Student: The target is a HIT domain-containing protein from Candidatus Gottesmanbacteria, possibly just one domain of it: MSRDCVFCRIVSRSEPADIVFESKSYLAFMDKYPQSAGHLQLIPKTHYHWIYELPDMGEIFSLAQKITHAIIPVLGADHIALGTFGNEVPHAHIWIVPYYSKQYQIQEGRRSESRINQRQKLYKLIFLRLAKEVFV

The starting design is an 81-residue minibinder: MEEVKKLKEGSNAVQFEEDGVKIAIFVEENEEKGVFEADVVLISEKGPVIKELESKDKEELIEMIEEAIKEYKEKVKKEEQ

Folding the sequences together gives this model.
């Protein structure tokens, strides 16, 4: 059951992921197929199917708020969309999706090397930012 | 410091807490300079300290990271007295 869940495998480290934040109950990582530069997934470590099945849904959203406030300035994001789902991956998750104006848009898709370099730079930037602002 | 050994195994980043100190480390290769670079964030009640380290040898870099953590822990422990 939970072994069939890709997010449970990320929590157990049997599935690789670029983890940007971890606490006792929650994990955040870079989305593998991002909607935008800096798209994060925030999940409970314990397997719940839907976000409203968590013992404290407010706690994970409070964390999402802290993460959002931390990353907007360093990404130069115009705003962030938050969404929660459970159909395709039946493990509660919050999408944290940055949006940019054209003049602040990170250049993606022009070259394969450039996309790989941009992802790694975003990973480092977000990881260190959350360590300083949220991990405390 | 078993979490730091994950950096030898290919991880770019580790985050853990040990002896009241929260530790976050990011390691990457700077191909232009030909070195490995590390950002080490060390957090206690005394606030964050950030160490920027580099070495041409990844094993040496990891040893430098371990020493930086040990030194910070000793400073925090002495100041608790």
């Amino acid at each position: 059951m939970s072994r069939d869940c890709v997010f449970c495998r990320i929590v157990s480290r049997s599935e690789p992921a670029d983890i940007v934040f971890e606490s006792k109950s929650y994990l955040a990582f870079m989305d593998k197929y991002p909607q935008s530069a800096g798209h994060l997934q925030l999940i409970p470590k314990t397997h719940y199917h839907w976000i409203y099945e968590l013992p404290d849904m407010g706690e994970i959203f409070s964390l999402a708020q802290k993460i959002t406030h931390a990353i907007i300035p360093v990404l130069g994001a115009d705003h962030i969309a938050l969404g929660t789902f459970g159909n395709e991956v039946p493990h509660a998750h919050i999408w944290i999706v940055p949006y940019y104006s054209k003049q602040y848009q990170i250049q993606e898709g022009r070259r394969s090397e450039s996309r790989i370099n941009q992802r790694q730079k975003l990973y480092k930037l977000i990881f260190l930012r959350l360590a300083k602002e949220v991990f405390v | 410091m078993e979490e730091v050994k994950k950096l030898k195994e290919g991880s770019n980043a580790v985050q853990f807490e040990e002896d009241g100190v929260k530790i976050a480390i990011f390691v990457e290769e700077n191909e232009e300079k030909g070195v490995f670079e590390a950002d080490v964030v060390l957090i206690s009640e005394k606030g964050p300290v950030i160490k920027e380290l580099e070495s041409k040898d990844k094993e040496e870099l990891i040893e430098m990271i371990e020493e930086a953590i040990k030194e910070y822990k000793e400073k925090v422990k002495k100041e608790e007295q």

Where do they meet?

Tutor: The binder's strands face a target helix running through Gln120 to Lys132, the tail residues Phe135 and Val136, and a strand carrying Val20 to Glu22. All structures and binding outcomes here are computed, not measured.

Student: Each step mutates the binder and is compared with the running best. What does p.Asp39Trp do?

Tutor: The predicted effect is positive. In the binder's third strand, Asp39 forms a salt bridge with target Lys124 and touches Leu128. Tryptophan gives up the charge pair and packs against both. Its broad ring probably suits the leucine and the lysine's hydrocarbon stem. Trp39 is carried forward.

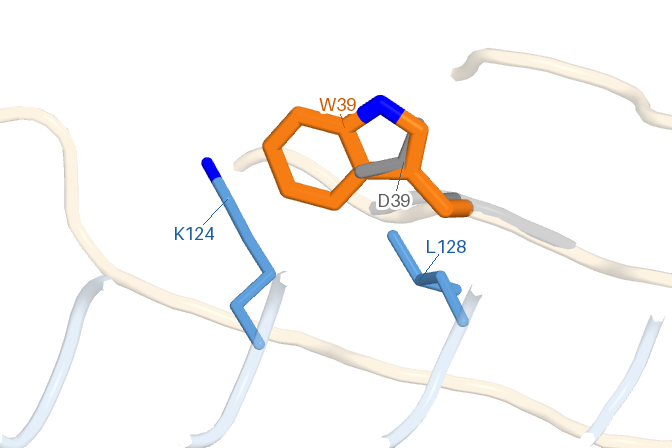
Position 39 with p.Asp39Trp beside target Lys124 and Leu128, with the old side chain gray, the new one orange and target residues blue. The close-ups each come from a single predicted structure, whose polar contacts are dashed; a bond that most other predictions lack is treated as absent in the text.

Student: What about p.Gln15Ile?

Tutor: It is predicted to impair binding greatly. Gln15, in the binder's first strand, hydrogen-bonds to the backbone of target Glu22 and rests against Phe135. Isoleucine's side chain cannot hydrogen-bond, which may be why no reliable pose emerges. The running best stands.

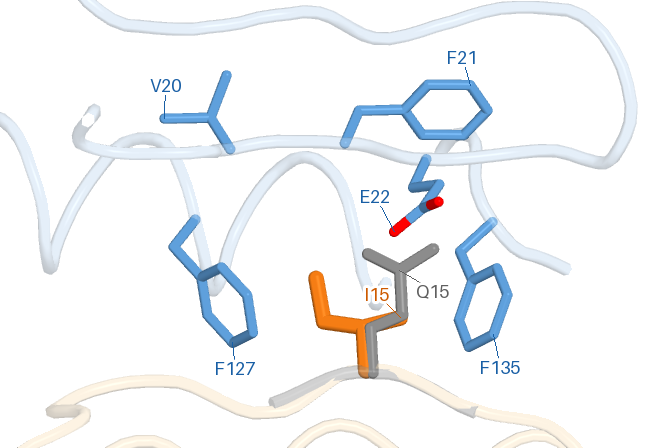
The p.Gln15Ile variant laid onto the earlier pose, near target Phe21, Glu22 and Phe135.

Student: And p.Gln15Arg with p.Ile50Pro?

Tutor: The predicted effect is strongly negative, and the placement is again uncertain. The pair replaces both Gln15 and the fourth-strand Ile50, which lies against target Lys132. Proline tends to disrupt strands, but either mutation could be responsible. Neither is kept.

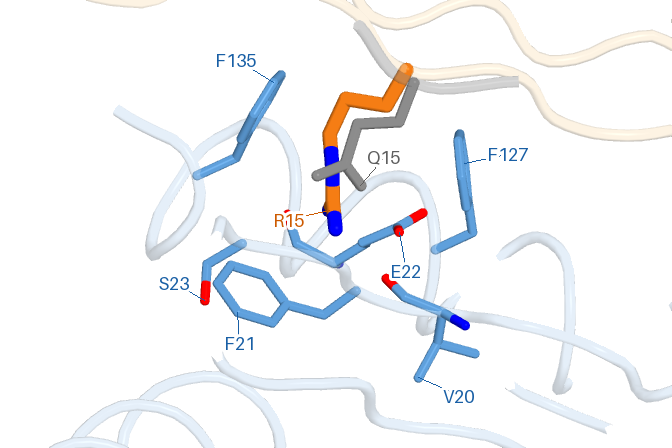
The p.Gln15Arg mutation laid onto the earlier pose, near target Val20, Glu22 and Phe135.

Student: How do p.Asn12Leu and p.Ala13Ser fare together?

Tutor: They are predicted to improve binding. The binder's loop residue Asn12 only grazes target Gln120 and Tyr123, whereas leucine packs against both. At the start of the first strand, Ser13 retains alanine's contact with target Phe127 and adds a hydrogen bond to Tyr123. Extra nonpolar contact and a well-placed hydroxyl could each help, and their shares cannot be separated. Both join Trp39 in the running best.

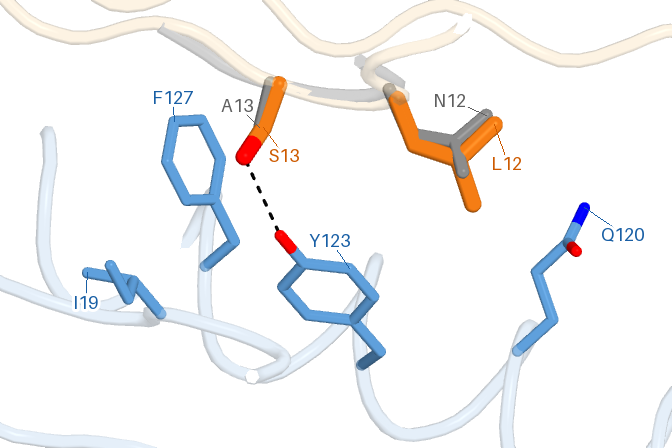
The mutations p.Asn12Leu and p.Ala13Ser beside target Gln120, Tyr123 and Phe127.

Student: What does p.Gln15Ile do on this background?

Tutor: Its predicted effect is severely negative. Ile15 settles against target Phe21 and Phe127, abandoning the Glu22 hydrogen bond and the Phe135 contact. Binder Lys22 also loses its hydrogen bonds to the backbone of target Phe135 and Val136, and binder Phe26 leaves Leu128. The new greasy contacts apparently cannot replace those anchors, so Gln15 stays.

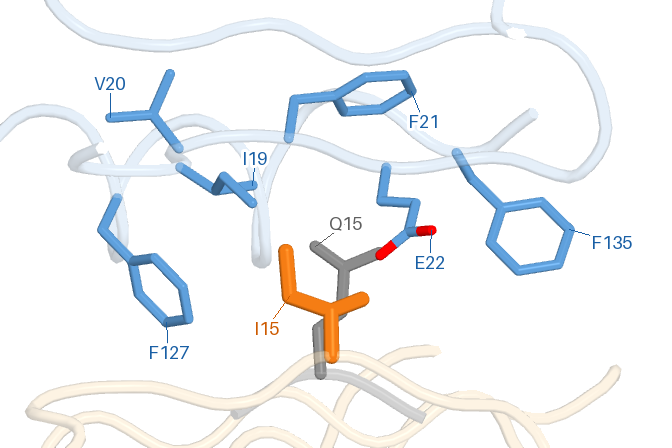
The p.Gln15Ile mutation among target Phe21, Glu22, Phe127 and Phe135.

Student: Take p.Trp39Met with p.Ile50Thr.

Tutor: That pair is predicted to impair binding sharply. Trp39 covers target Lys124 and Leu128, and Ile50 meets Lys132, but neither replacement holds a lasting contact. The pose shifts, and binder Gln15 and Lys22 come away from target Phe135. The smaller side chains may leave the helix poorly supported, though I cannot say which matters more. Both are dropped.

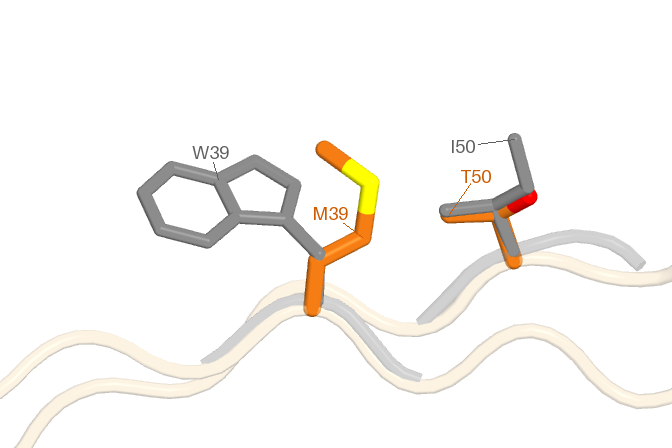
The mutations p.Trp39Met and p.Ile50Thr, with the old binder laid onto the new pose and no target residue close enough to draw.

Student: And p.Gln15Arg by itself?

Tutor: The predicted effect is heavily negative. Arginine hydrogen-bonds to the backbone of target Val20 instead of Glu22, and packs against Phe21, Ala131 and Phe135. Meanwhile binder Lys22 loses its bond to target Val136, and binder Ala24 loses touch with Phe135. Being able to hydrogen-bond seems insufficient without the right reach. Gln15 remains.

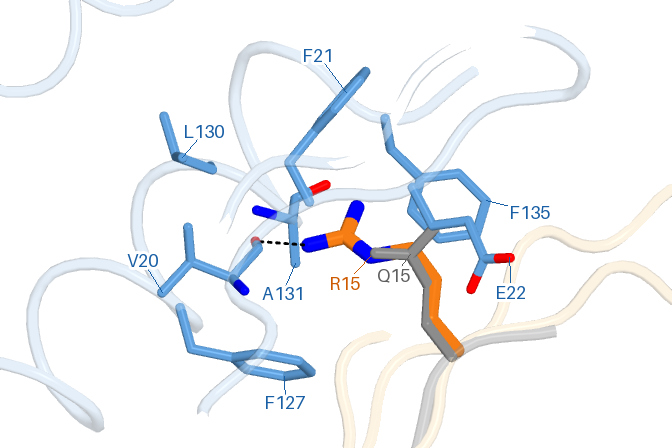
The p.Gln15Arg mutation among target Val20, Phe21, Glu22, Ala131 and Phe135.

Student: What comes of p.Ile25Val with p.Glu80Asn?

Tutor: The predicted effect is about neutral. Position 25, in the binder's second strand, only brushes target Phe127 with either side chain. Position 80, in its second helix, has no persistent target contact before or after. The running best is unchanged.

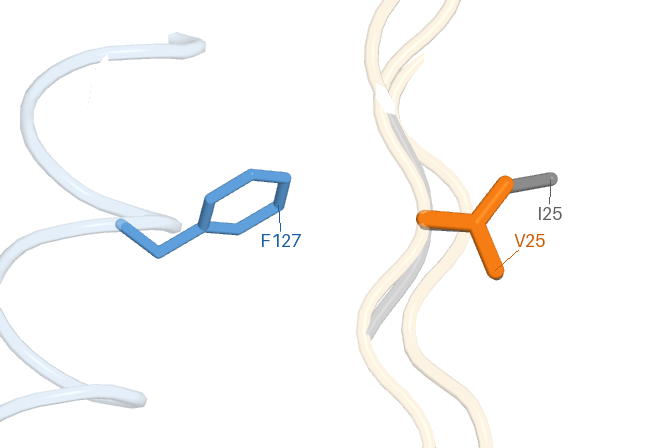
The p.Ile25Val mutation near target Phe127.

Student: Does p.Glu80Asn matter alone?

Tutor: Predicted binding stays much the same. Removing this negative charge near the binder's end neither makes nor breaks a steady target contact. Glu80 is retained.

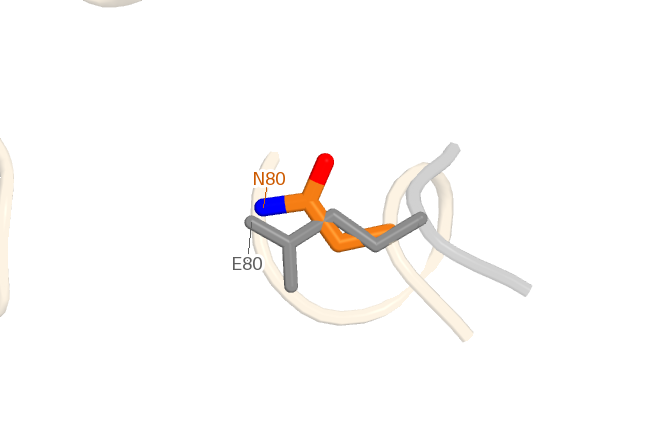
The p.Glu80Asn mutation, with no target residue close enough to draw.

Student: What about p.Lys46Asn?

Tutor: It is predicted to impair binding by a wide margin. Neither lysine nor asparagine at this binder loop position stays in touch with the target, so the contacts do not explain the result. Lys46 stays.

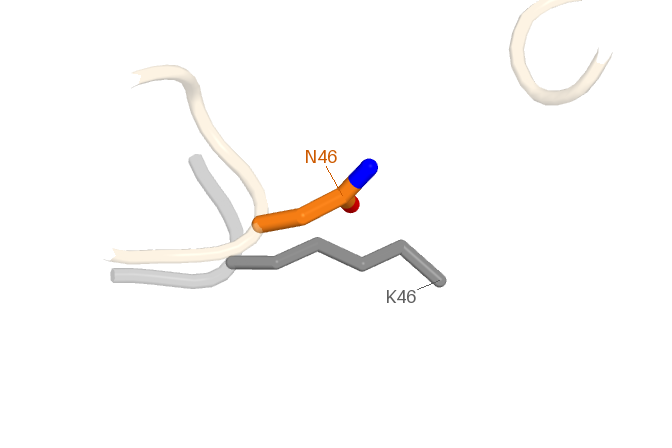
The p.Lys46Asn mutation, with no target residue within drawing range.

Student: How about p.Ala24Arg with p.Ile50Val?

Tutor: Their predicted effect is strongly negative, with no trustworthy pose. Ala24, in the binder's second strand, tucks against target Phe127 and Phe135, where a long, charged arginine may not fit. Valine also shortens the side chain facing target Lys132, so the cause is unresolved. The pair is discarded.

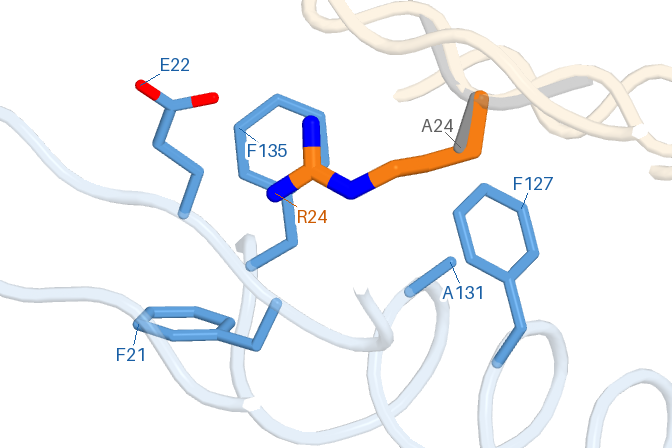
The p.Ala24Arg mutation laid onto the earlier pose, near target Phe127, Ala131 and Phe135.

Student: And p.Gln15Gly with p.Ala24Met?

Tutor: They are predicted to impair binding badly, and the binder cannot be placed with confidence. Glycine removes the side chain that meets target Glu22 and Phe135, while methionine adds bulk beside Phe127 and Phe135. Either might unseat the binder, and neither is carried forward.

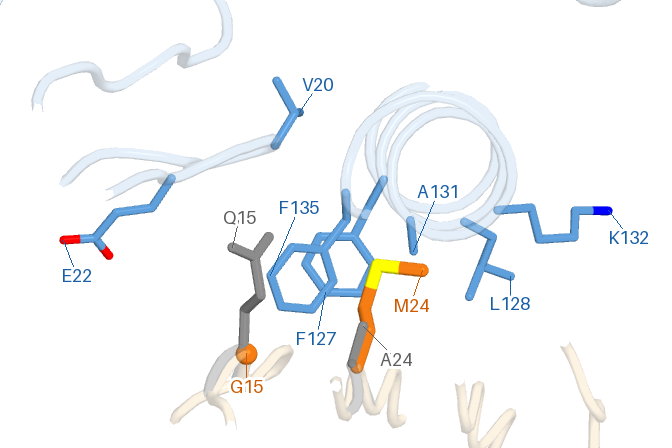
The mutations p.Gln15Gly and p.Ala24Met laid onto the earlier pose, near target Glu22, Phe127 and Phe135.

Student: What does p.Ile25Val do alone?

Tutor: The predicted effect is negligible. Valine skims target Phe127 just as isoleucine does, suggesting that the extra carbon contributes little to the interface. The running best keeps Ile25.

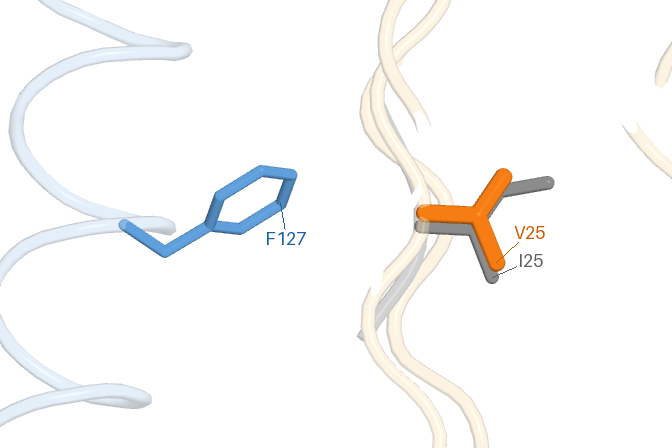
Binder position 25 with p.Ile25Val, beside target Phe127.

Student: Now p.Ala24Val with p.Ile43Met?

Tutor: The predicted effect is large and negative. Val24 keeps target Phe127 but loses Phe135, and position 43, in the third strand, trades target Phe135 and Val136 for Phe127. The pose moves: binder Leu12 and Ser13 lose target Tyr123, and Ser13 also leaves Phe127. New contacts appear, with binder Ser13 bonding to target Gln120, binder Lys22 pairing with target Glu22, and binder Val41 touching Phe127. They evidently do not compensate for the lost fit, and both mutations are dropped.

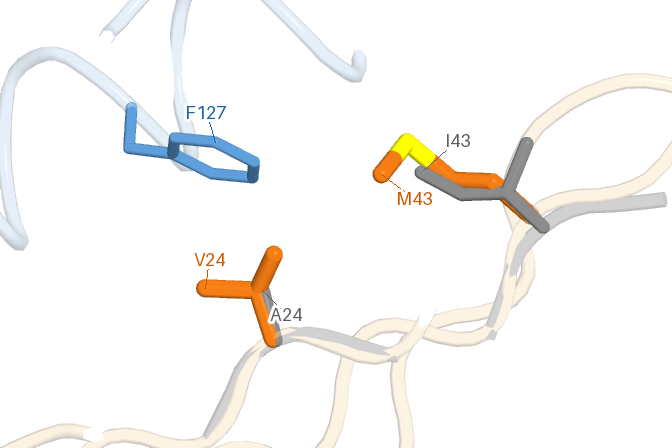
The mutations p.Ala24Val and p.Ile43Met near target Phe127, with the old binder laid onto the new pose.

Student: What happens with p.Gln15Asn and p.Phe16Val?

Tutor: Together they are predicted to impair binding greatly. The binder adopts a different pose, in which Asn15 hydrogen-bonds to target Asp18 and Tyr123 instead of Glu22. Its strand neighbor at 16 loses a faint contact with target Phe135. Asparagine may be too short for glutamine's role, although the second mutation clouds that inference. Neither is kept.

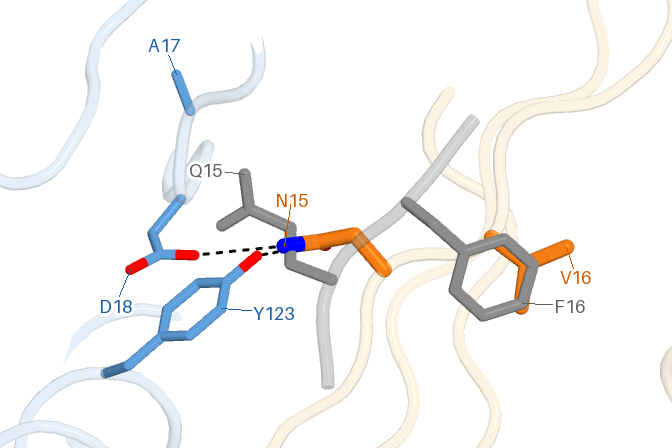
The mutations p.Gln15Asn and p.Phe16Val near target Asp18 and Tyr123, with the old binder laid onto the new pose.

Student: And p.Phe26Tyr?

Tutor: The predicted effect is markedly negative, a large loss. Both rings, in the binder's second strand, pack against target Tyr123, Lys124, Phe127 and Leu128, so the contacts alone give no explanation. Perhaps the added hydroxyl is costly to bury there. Phe26 stays.

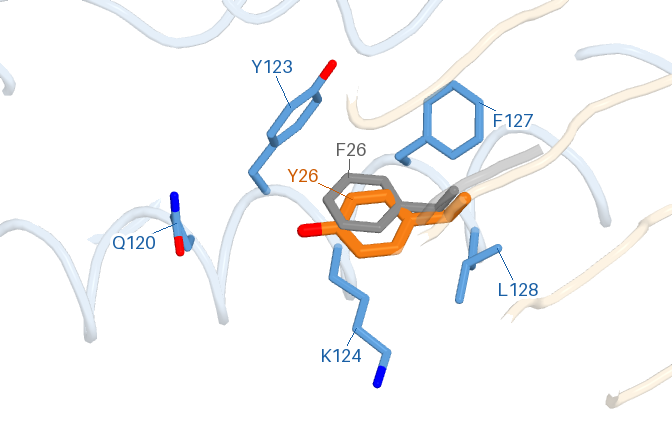
The p.Phe26Tyr mutation among target Tyr123, Lys124, Phe127 and Leu128.

Student: Which design is best overall?

Tutor: The one carrying p.Asn12Leu, p.Ala13Ser and p.Asp39Trp. It is predicted to bind far better than the start, with a confidently modelled interface: MEEVKKLKEGSLSVQFEEDGVKIAIFVEENEEKGVFEAWVVLISEKGPVIKELESKDKEELIEMIEEAIKEYKEKVKKEEQ

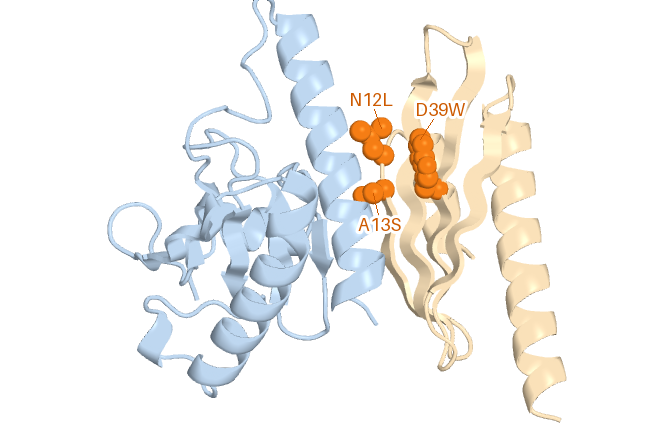
The final complex, with the target pale blue, the binder pale orange and side chains that differ from the start as orange spheres.

Student: So what does this target want from a binder?

Tutor: The predictions favor a sheet presenting mostly nonpolar side chains to the target's helix and tail. Binder Phe26 sits among target Tyr123, Lys124, Phe127 and Leu128, and a large aromatic at 39 covers Lys124 and Leu128, while binder Glu28 still supplies a salt bridge to Lys124. Binder Leu12 and the small, polar Ser13 are favored as a pair around target Tyr123. Binder Ala24, Val41, Ile43 and Ile50 complete the packing against target Phe127, Ala131, Lys132, Phe135 and Val136.

Polar anchors appear to set the position: binder Gln15 bonds to the backbone of target Glu22, and binder Lys22 to that of Phe135 and Val136.

The predictions argue against replacing Gln15, adding a hydroxyl at 26, or putting asparagine at 46, despite that residue's lack of contacts. They also discourage enlarging Ala24 or changing Ile43 or Ile50, though that evidence comes only from paired mutations. Valine at 25 and asparagine at 80 are tolerated, with no predicted gain.